The target was a DUF1330 domain-containing protein from Gammaproteobacteria.

Target sequence: MRFEMLVGLNLSNESLYTAYREAMAPLLTAHEGGFGCDFKVSEVLKAPADTGDATSINRVFTIYFASEQQKDAFFNHEAYQAIKAEYFEKSVNSTTIIASYFNTN

Starting nanobody, numbered sequentially along the chain: QVQLQESGGGLVQAGGSLRLSCAASGSSFRFDLMGWYRQAPGKLRELVAAILNGGIKVYADSVKGRFTISRDNAKNTVYLQMNSLKAEDTAVYYCNAERYSRGRRYDYWGQGTQVTVSS

Here is the predicted structure of the unmutated complex.
């Protein structure tokens, strides 16, 4: 049973976000994580309730880990936090966690 | 057993340079991450720089542009070139190596080497 999150982003810099994905990928894989689905959003038809300007979501993806413990270890890792500050925080205006769940698949 | 041995620490004037080395022994495998942390008296240990498998390098904001991490896979050794040193860089520097296997993290630390920057 793996832990998954469905995430929407408002990207402000697609090239820098791509660099983020490349930089974090080895550490994500080491934590038995990955991306499931990954979509560019053509149009927001209805916005999630708790995100401020959710009409600006332009990227939606799932990210998964073998366990919630692995998810916590990954996001709390100091190397990840340095990658986040260098790339993610400079390329993403807002983050919406639409759902979190355990997946038997 | 995996052992990490740091070298290259010492006393240096502000604006000067040092190069730290950390050699790993007792390992038949390549680490997923090697890096450097530092701890000043009364402060928490903080990440300075790391190099991931695949060559991605990360740095703390406080050292960007001044420090460069590199790795020699043949020697299983990680280096930290520290330029333009400041008094606030004074700390014990620890070598760290990490391996991930089947959802488990194996974490290795050196004994530390003192870096002292005089103003």
């Amino acid at each position: 049973m793996r832990f998954e999150m469905l995430v929407g982003l408002n990207l402000s810099n697609e090239s820098l976000y791509t660099a983020y994905r490349e930089a974090m990928a080895p550490l994500l894989t080491a934590h038995e994580g990955g991306f499931g689905c990954d979509f560019k959003v053509s149009e927001v038809l209805k916005a999630p309730a708790d995100t401020g300007d959710a009409t600006s979501i332009n990227r939606v993806f799932t990210i998964y880990f073998a366990s919630e413990q692995q998810k916590d270890a990954f996001f709390n890792h100091e190397a990840y936090q340095a990658i986040k500050a260098e790339y993610f925080e400079k390329s993403v205006n807002s983050t919406t966690i639409i759902a979190s769940y355990f997946n038997t698949n | 057993q995996v052992q990490l041995q740091e070298s290259g620490g010492g006393l240096v004037q502000a604006g000067g340079s040092l190069r730290l080395s950390c050699a790993a022994s007792g390992s038949s495998f390549r680490f997923d991450l090697m890096g450097w942390y530092r701890q000043a008296p009364g402060k928490l240990r903080e990440l300075v720089a790391a190099i991931l498998n695949g060559g991605i390098k990360v740095y703390a904001d406080s050292v960007k542009g001044r420090f460069t991490i590199s790795r020699d896979n043949a020697k299983n050794t990680v280096y930290l070139q520290m330029n333009s040193l400041k008094a606030e860089d004074t700390a014990v520097y620890y070598c760290n190596a990490e391996r991930y296997s089947r959802g488990r993290r194996y974490d290795y630390w050196g004994q530390g080497t003192q870096v002292t920057v005089s103003s």

None of these binders was made or assayed, so all structures and binding effects are predictions.

## Design 1: positions 33, 52 and 59

The first design introduced Leu33→Met + Leu52→Arg + Tyr59→Leu into the nanobody. Leu52 in CDR2 had rested against target Leu27, while Leu33 in CDR1 had grazed target Leu27, His77 and Ala79, and Tyr59 had grazed target Ala82. The predicted effect was negative, and the starting nanobody remained the parent sequence. No reliable binding mode emerged. A charged arginine may have suited the nonpolar surface at target Leu27 poorly, although any of the substitutions could have contributed.

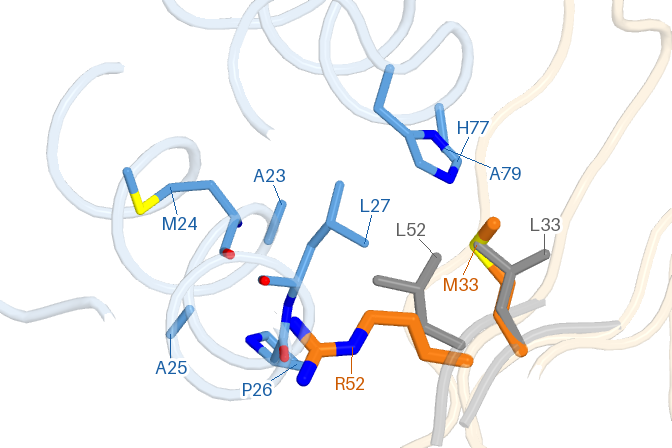
Leu52→Arg and Leu33→Met overlaid on the parent pose near target Pro26, Leu27, His77 and Ala79, with old side chains gray, new ones orange and target residues blue. Only one of the repeated predictions is pictured each time, with dashes for its possible hydrogen bonds; the text follows the consensus of the predictions, so the two can differ.

## Design 2: position 52

Leu52→Met replaced the binder's branched contact with target Leu27 by a longer, more flexible side chain. The predicted effect was roughly neutral, and the parent sequence was kept. Met52 lay against target Ile83 instead, while binder Tyr100 reached target Leu27. At target Glu78, binder Tyr37 gained a hydrogen bond and binder Leu47 lost its packing. These exchanges may have balanced out, allowing another hydrophobic residue of similar size to serve.

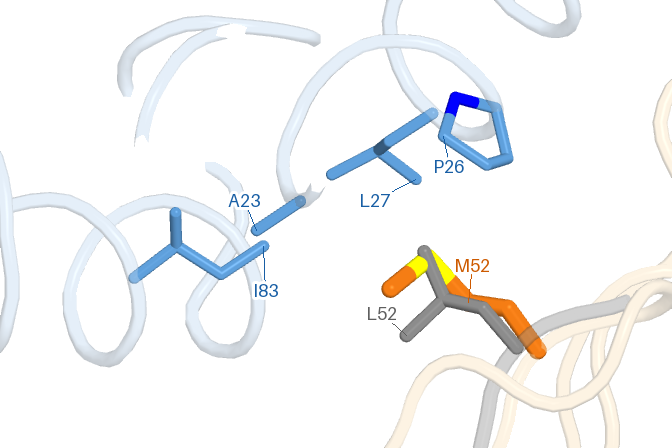
Leu52→Met with target Ala23, Pro26, Leu27 and Ile83.

## Design 3: positions 28, 56 and 105

Of the binder residues altered by Ser28→Asp + Ile56→Val + Arg105→Lys, only Ile56 in CDR2 had made a steady contact, with target Ala23. The design came out ahead in the prediction and became the parent sequence. Val56 kept that contact with one carbon fewer, while Asp28 and Lys105 formed no lasting ones. The smaller side chain may have fitted more comfortably against the target helix, but its contribution was not isolated.

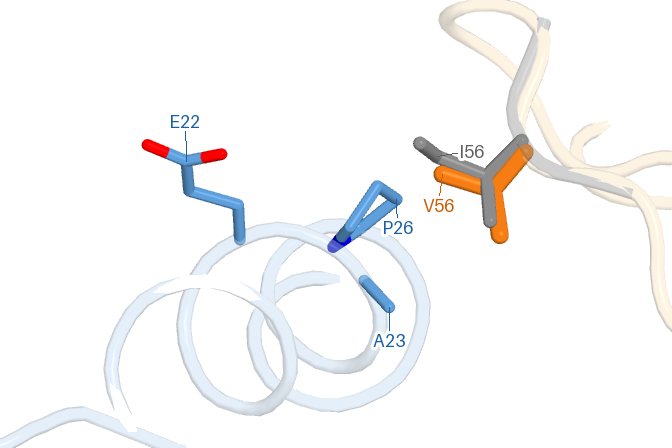
Ile56→Val beside target Glu22, Ala23 and Pro26.

## Design 4: positions 58 and 100

Val58→Met + Tyr100→Phe changed two packing residues of the binder. Val58 in CDR2 had sat against target Ala79, Ala82 and Ile83, and Tyr100 in CDR3 against target Ala30 and His31. The predicted effect was strongly negative, and the nanobody could not be placed with confidence. Methionine may have been too long for the space valine occupied, or the tyrosine hydroxyl may have mattered near the histidine.

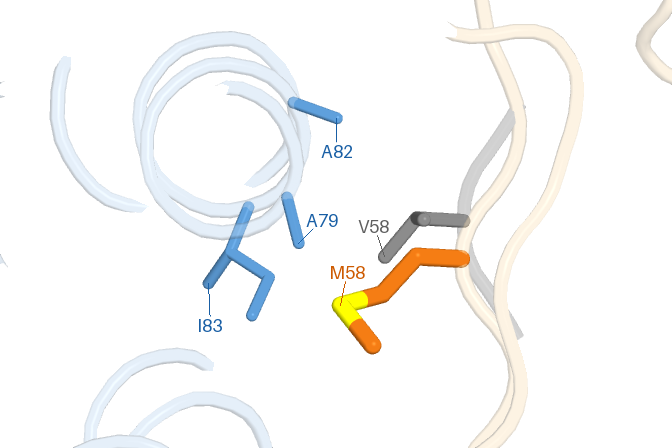
Val58→Met among target Ala79, Ala82 and Ile83.

## Design 5: positions 56 and 103

The next substitutions were Val56→Ile + Gly103→Arg. In the parent sequence, Val56 contacted target Ala23, and Gly103 in CDR3 lightly brushed target Glu32 and Gln70. This pair came out far behind in the prediction, without a dependable complex. Since isoleucine had been accommodated in the starting nanobody, arginine was the likelier cause. Glycine permits close approaches and backbone angles that are difficult for other residues.

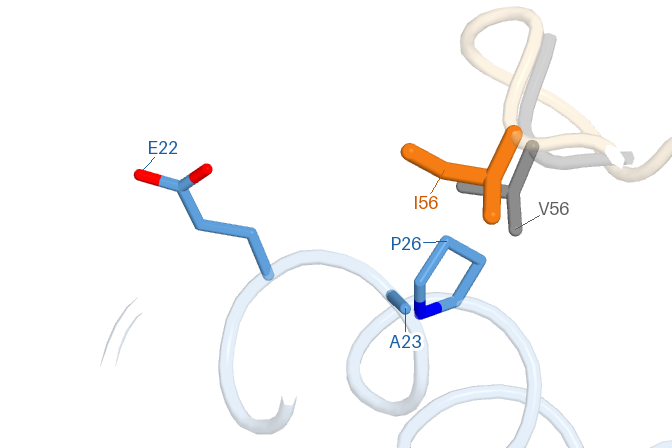
Val56→Ile with target Glu22, Ala23 and Pro26.

## Design 6: positions 33, 52 and 100

Leu33→Ile + Leu52→Ala + Tyr100→Ile involved all three binding loops. Leu33 had skimmed target Leu27, His77 and Ala79, Leu52 had covered target Pro26 and Leu27, and Tyr100 had leaned on target Ala30 and His31. A large negative effect was predicted, and no trustworthy contacts could be assigned. Shortening Leu52 and removing the aromatic ring plausibly reduced packing along this helix, while the altered branching at position 33 may have added to the cost.

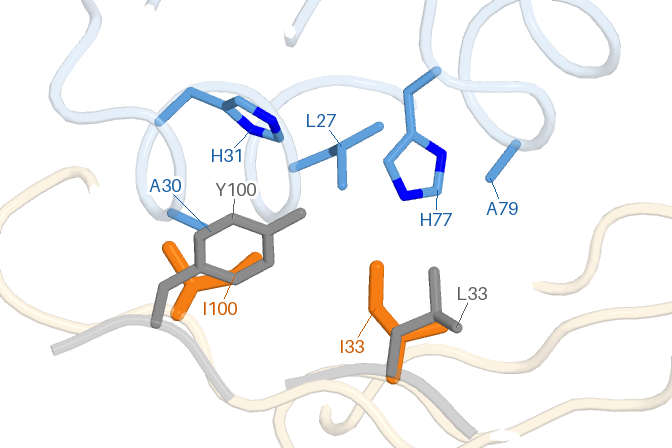
Tyr100→Ile and Leu33→Ile overlaid on the parent pose, with target Leu27, Ala30, His31, His77 and Ala79.

## Design 7: positions 28 and 56

Asp28→Thr + Val56→Ile altered a CDR1 residue with no steady partner and the binder's contact with target Ala23. The design came out behind in the prediction. Ile56 still met that alanine and Thr28 remained unengaged, but binder Leu52 lost its packing against target Leu27. The extra bulk at position 56 may have shifted CDR2, which would agree with design 3, although position 28 changed in both cases.

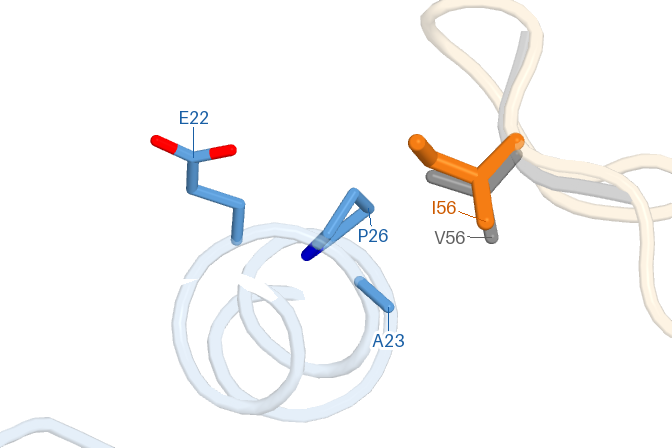
Val56→Ile next to target Glu22, Ala23 and Pro26.

## Design 8: positions 53 and 100

In Asn53→Trp + Tyr100→Gln, the binder's asparagine had only just reached target Pro26, whereas its tyrosine had lain against target Ala30 and His31. The prediction put the design far behind the parent sequence and gave no convincing orientation. Glutamine lacks the broad, flat face of tyrosine, and tryptophan may have crowded the edge of CDR2. Either could have accounted for the loss.

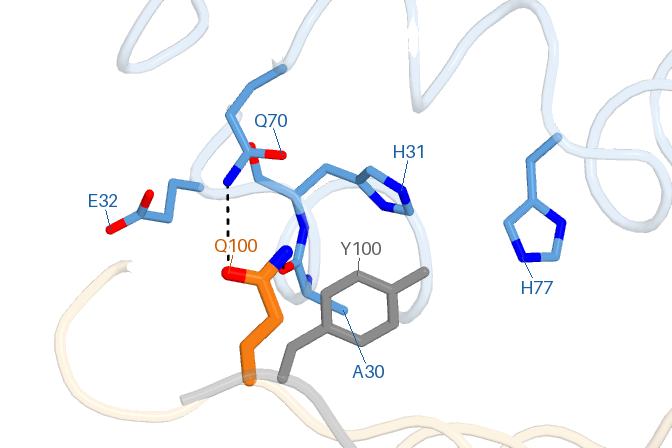
Tyr100→Gln with target Ala30, His31, Glu32, Gln70 and His77.

## Design 9: positions 28, 56 and 103

This design combined Asp28→Thr + Val56→Ile + Gly103→Arg. Binder Asp28 had lacked a stable contact, Val56 had touched target Ala23, and Gly103 had grazed target Glu32 and Gln70. The predicted effect was strongly negative, with no well-defined complex. Design 7 differed only in keeping Gly103, and it had retained its pose and suffered less. The additional loss therefore pointed to arginine, perhaps through crowding or strain in CDR3.

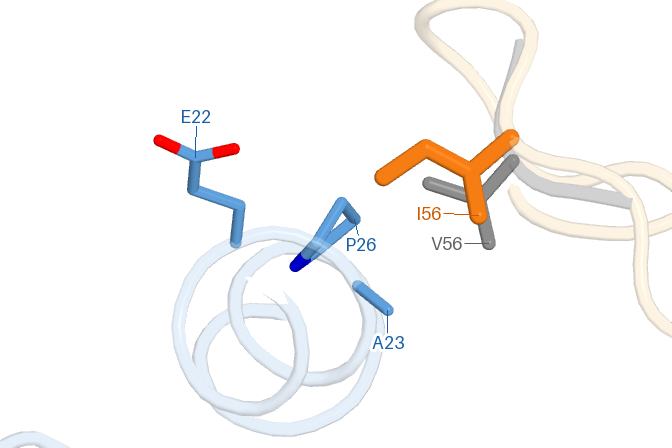
Val56→Ile near target Glu22, Ala23 and Pro26.

## Design 10: position 98

Glu98→Asp shortened a CDR3 side chain that had both hydrogen-bonded to target His77 and packed against it. The substitution came out far behind in the prediction, and the binding mode became uncertain. Aspartate keeps the negative charge but is shorter by one methylene group, so charge alone appeared insufficient. The carboxylate probably needed the reach of glutamate to meet the histidine ring.

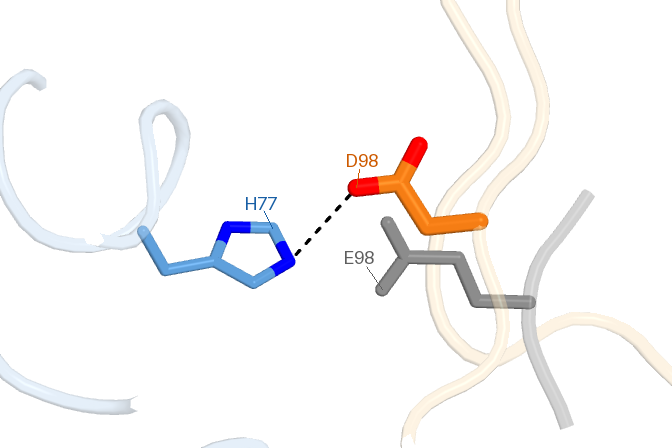
Glu98→Asp beside target His77.

## Design 11: positions 53 and 59

Asn53→Leu + Tyr59→Leu replaced two CDR2 residues that had made glancing contacts with target Pro26 and Ala82, respectively. The predicted effect was large and negative, and no credible pose was found. Such light contacts did not explain the size of the loss. Tyr59→Leu had also been present in design 1, hinting that the tyrosine supported the nanobody's own structure, but neither design changed it alone.

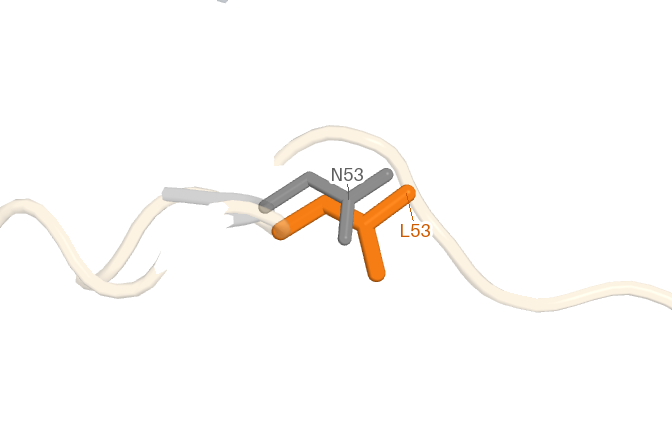
Asn53→Leu, with no target residue close enough to be drawn.

## Design 12: position 98

Glu98→Thr placed a short, neutral, branched residue where the binder had hydrogen-bonded and packed with target His77. In the prediction it fell far behind, leaving no interface that could be read with confidence. Threonine can form hydrogen bonds, but it has neither the length nor the charge of glutamate. Inadequate reach was the simplest explanation covering both this result and that for aspartate.

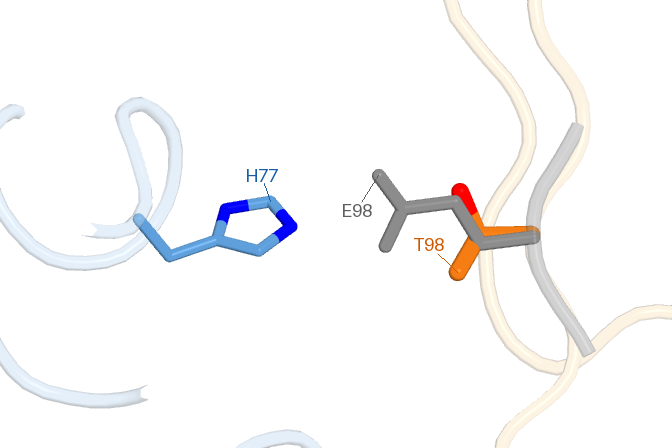
Glu98→Thr overlaid on the parent pose near target His77.

## Design 13: position 101

Ser101→Arg introduced a long, positive side chain at a CDR3 position with no persistent target contact. The predicted effect was positive, and this design became the parent sequence. Arg101 found no steady partner either, and binder Val58 lost its packing against target Ala82. The contacts thus did not account for the gain, which may have arisen indirectly through the conformation of the loop.

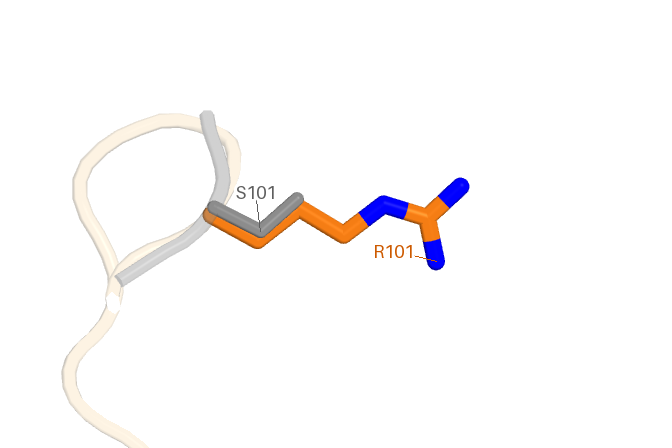
Ser101→Arg, with no target residue near enough to show.

## Design 14: positions 57 and 101

Lys57→Glu + Arg101→Pro reversed a charge in CDR2 and removed one from CDR3, at positions that had not steadily touched the target. The pair came out ahead in the prediction and was carried forward as the parent sequence. Neither new residue engaged the target, but their neighbors did: Val56 gained packing against target Pro26, and the Gly103 backbone hydrogen-bonded to target Gln70. Proline may have stiffened CDR3 in a useful shape, or glutamate may have adjusted CDR2. Their effects could not be separated.

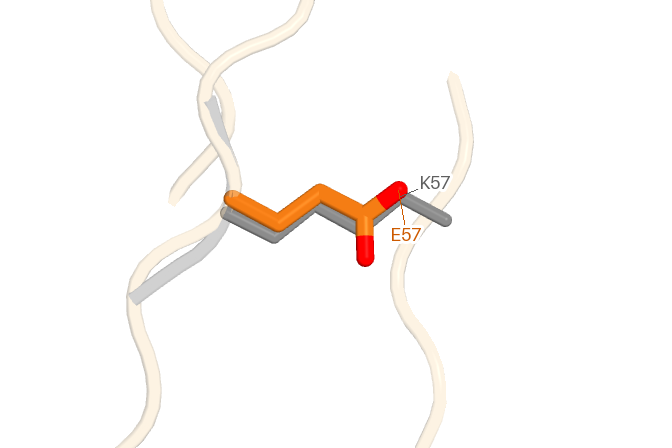
Lys57→Glu, with no target residue within drawing range.

## Design 15: positions 33 and 53

Leu33→Phe + Asn53→Val changed binder residues in light contact with the target, the former at Leu27, His77 and Ala79 and the latter at Pro26. A negative effect was predicted. Phe33 pressed against target His77 and Ala79 and Val53 still brushed target Pro26, but binder Leu52 lost its hold on target Leu27. The larger ring may have gained its contacts at the expense of a more useful one, although valine could also have contributed.

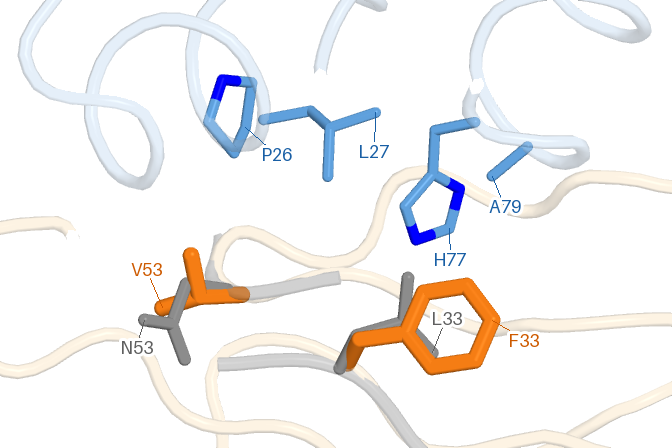
Leu33→Phe and Asn53→Val with target Pro26, Leu27, His77 and Ala79.

## Design 16: positions 30 and 53

Arg30→Ser + Asn53→Asp lowered the net charge of the binder. Arg30 in CDR1 had made no lasting target contact, and Asn53 had grazed target Pro26. The design came out far behind in the prediction. Neither new residue held a steady contact, although binder Tyr100 gained a hydrogen bond to target His77. These small changes explained little, leaving altered electrostatics or loop shape as possible causes.

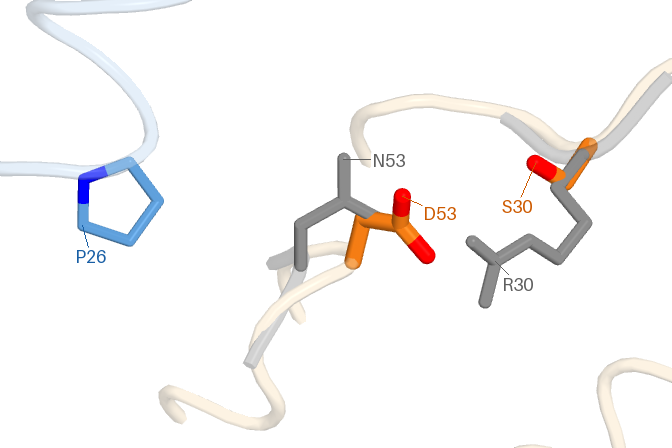
Asn53→Asp and Arg30→Ser with target Pro26.

## Design 17: positions 98 and 100

Glu98→Asp + Tyr100→Ser shortened two CDR3 side chains, the first previously bonded to target His77 and the second resting on target Ala30 and His31. The predicted effect was strongly negative, and no reliable complex resulted. Aspartate alone had produced a large loss in design 10, so the result said little about serine, though so small a residue was unlikely to replace the ring's packing.

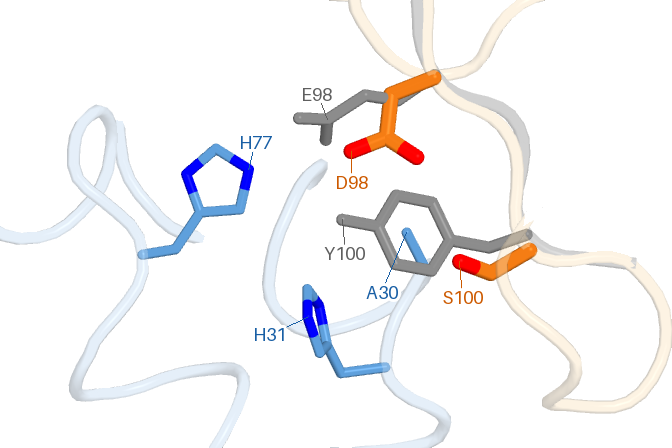
Tyr100→Ser and Glu98→Asp overlaid on the parent pose, with target Ala30, His31 and His77.

## Design 18: position 53

Asn53→Asp exchanged the binder amide that skimmed target Pro26 for a carboxylate of similar size. It came out behind in the prediction. Asp53 kept the faint contact, but binder Val56 no longer packed against that proline. A charge may have been unfavorable beside this nonpolar patch. The loss was milder than in design 16, implying that Arg30→Ser had carried an additional cost there.

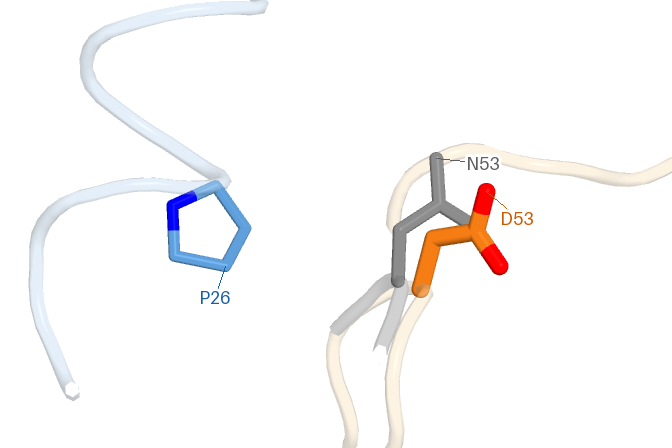
Asn53→Asp beside target Pro26.

## Design 19: position 33

Leu33→Ser put a small polar residue where the binder had lightly touched target Leu27, His77 and Ala79. The prediction placed it far behind the parent sequence, with no secure binding orientation. Leucine therefore seemed more important than its contacts suggested, perhaps because it filled space between the binding loops and supported their side chains. Designs containing methionine, isoleucine or phenylalanine here had also lost ground, though always with other substitutions.

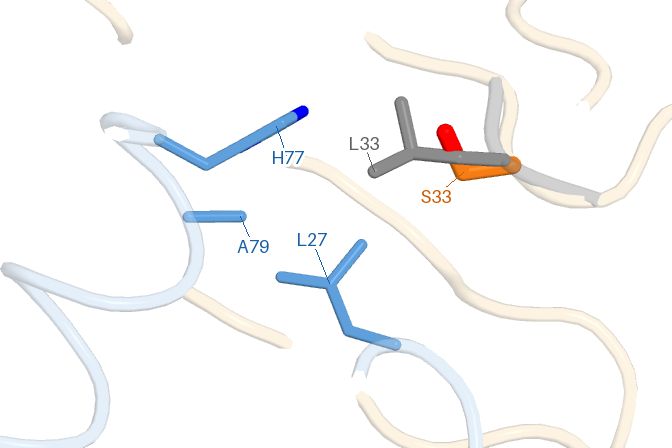
Leu33→Ser overlaid on the parent pose, with target Leu27, His77 and Ala79.

## The resulting binder

Design 14 was the best overall and came out far ahead of the starting nanobody in the prediction, with a moderately confident interface. It carried Ser28→Asp + Ile56→Val + Lys57→Glu + Ser101→Pro + Arg105→Lys.

Final sequence: QVQLQESGGGLVQAGGSLRLSCAASGSDFRFDLMGWYRQAPGKLRELVAAILNGGVEVYADSVKGRFTISRDNAKNTVYLQMNSLKAEDTAVYYCNAERYPRGRKYDYWGQGTQVTVSS

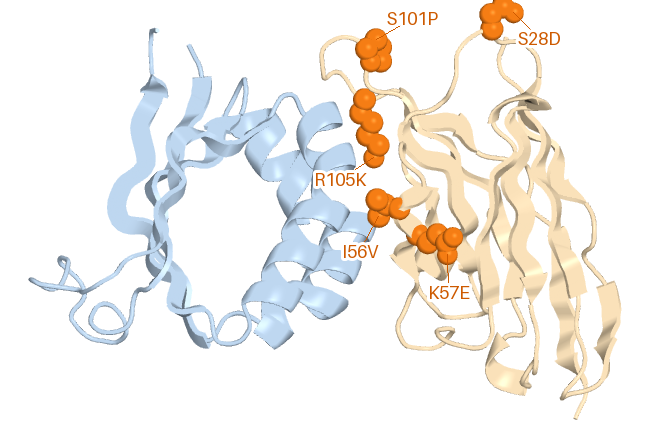
The final complex, with the target pale blue, the binder pale orange and side chains that differ from the start shown as orange spheres.

The predictions favored a binder that presented modestly sized hydrophobic side chains to the target helices: Leu52 against target Pro26 and Leu27, Val56 against target Ala23 and Pro26, and Val58 against target Ala79 and Ile83. Methionine was tolerated at position 52. In CDR3, they favored a full-length glutamate at 98 for target His77 and glycine at 103, whose backbone bonded to target Gln70. Tyr100, against target Ala30 and His31, also appeared worth keeping, although it was never changed alone. The framework added Leu47 against target Glu78 and a salt bridge from Lys64 to target Glu86, with the like charge of binder Asp61 nearby, but these positions were not varied.

The predictions argued against shortening binder Glu98, putting serine at 33, aspartate at 53 or arginine at 103, and probably against losing Arg30. They favored preserving the chemistry of the central contacts while varying residues beside them, such as position 101, where a gain appeared without any steady contact with the target.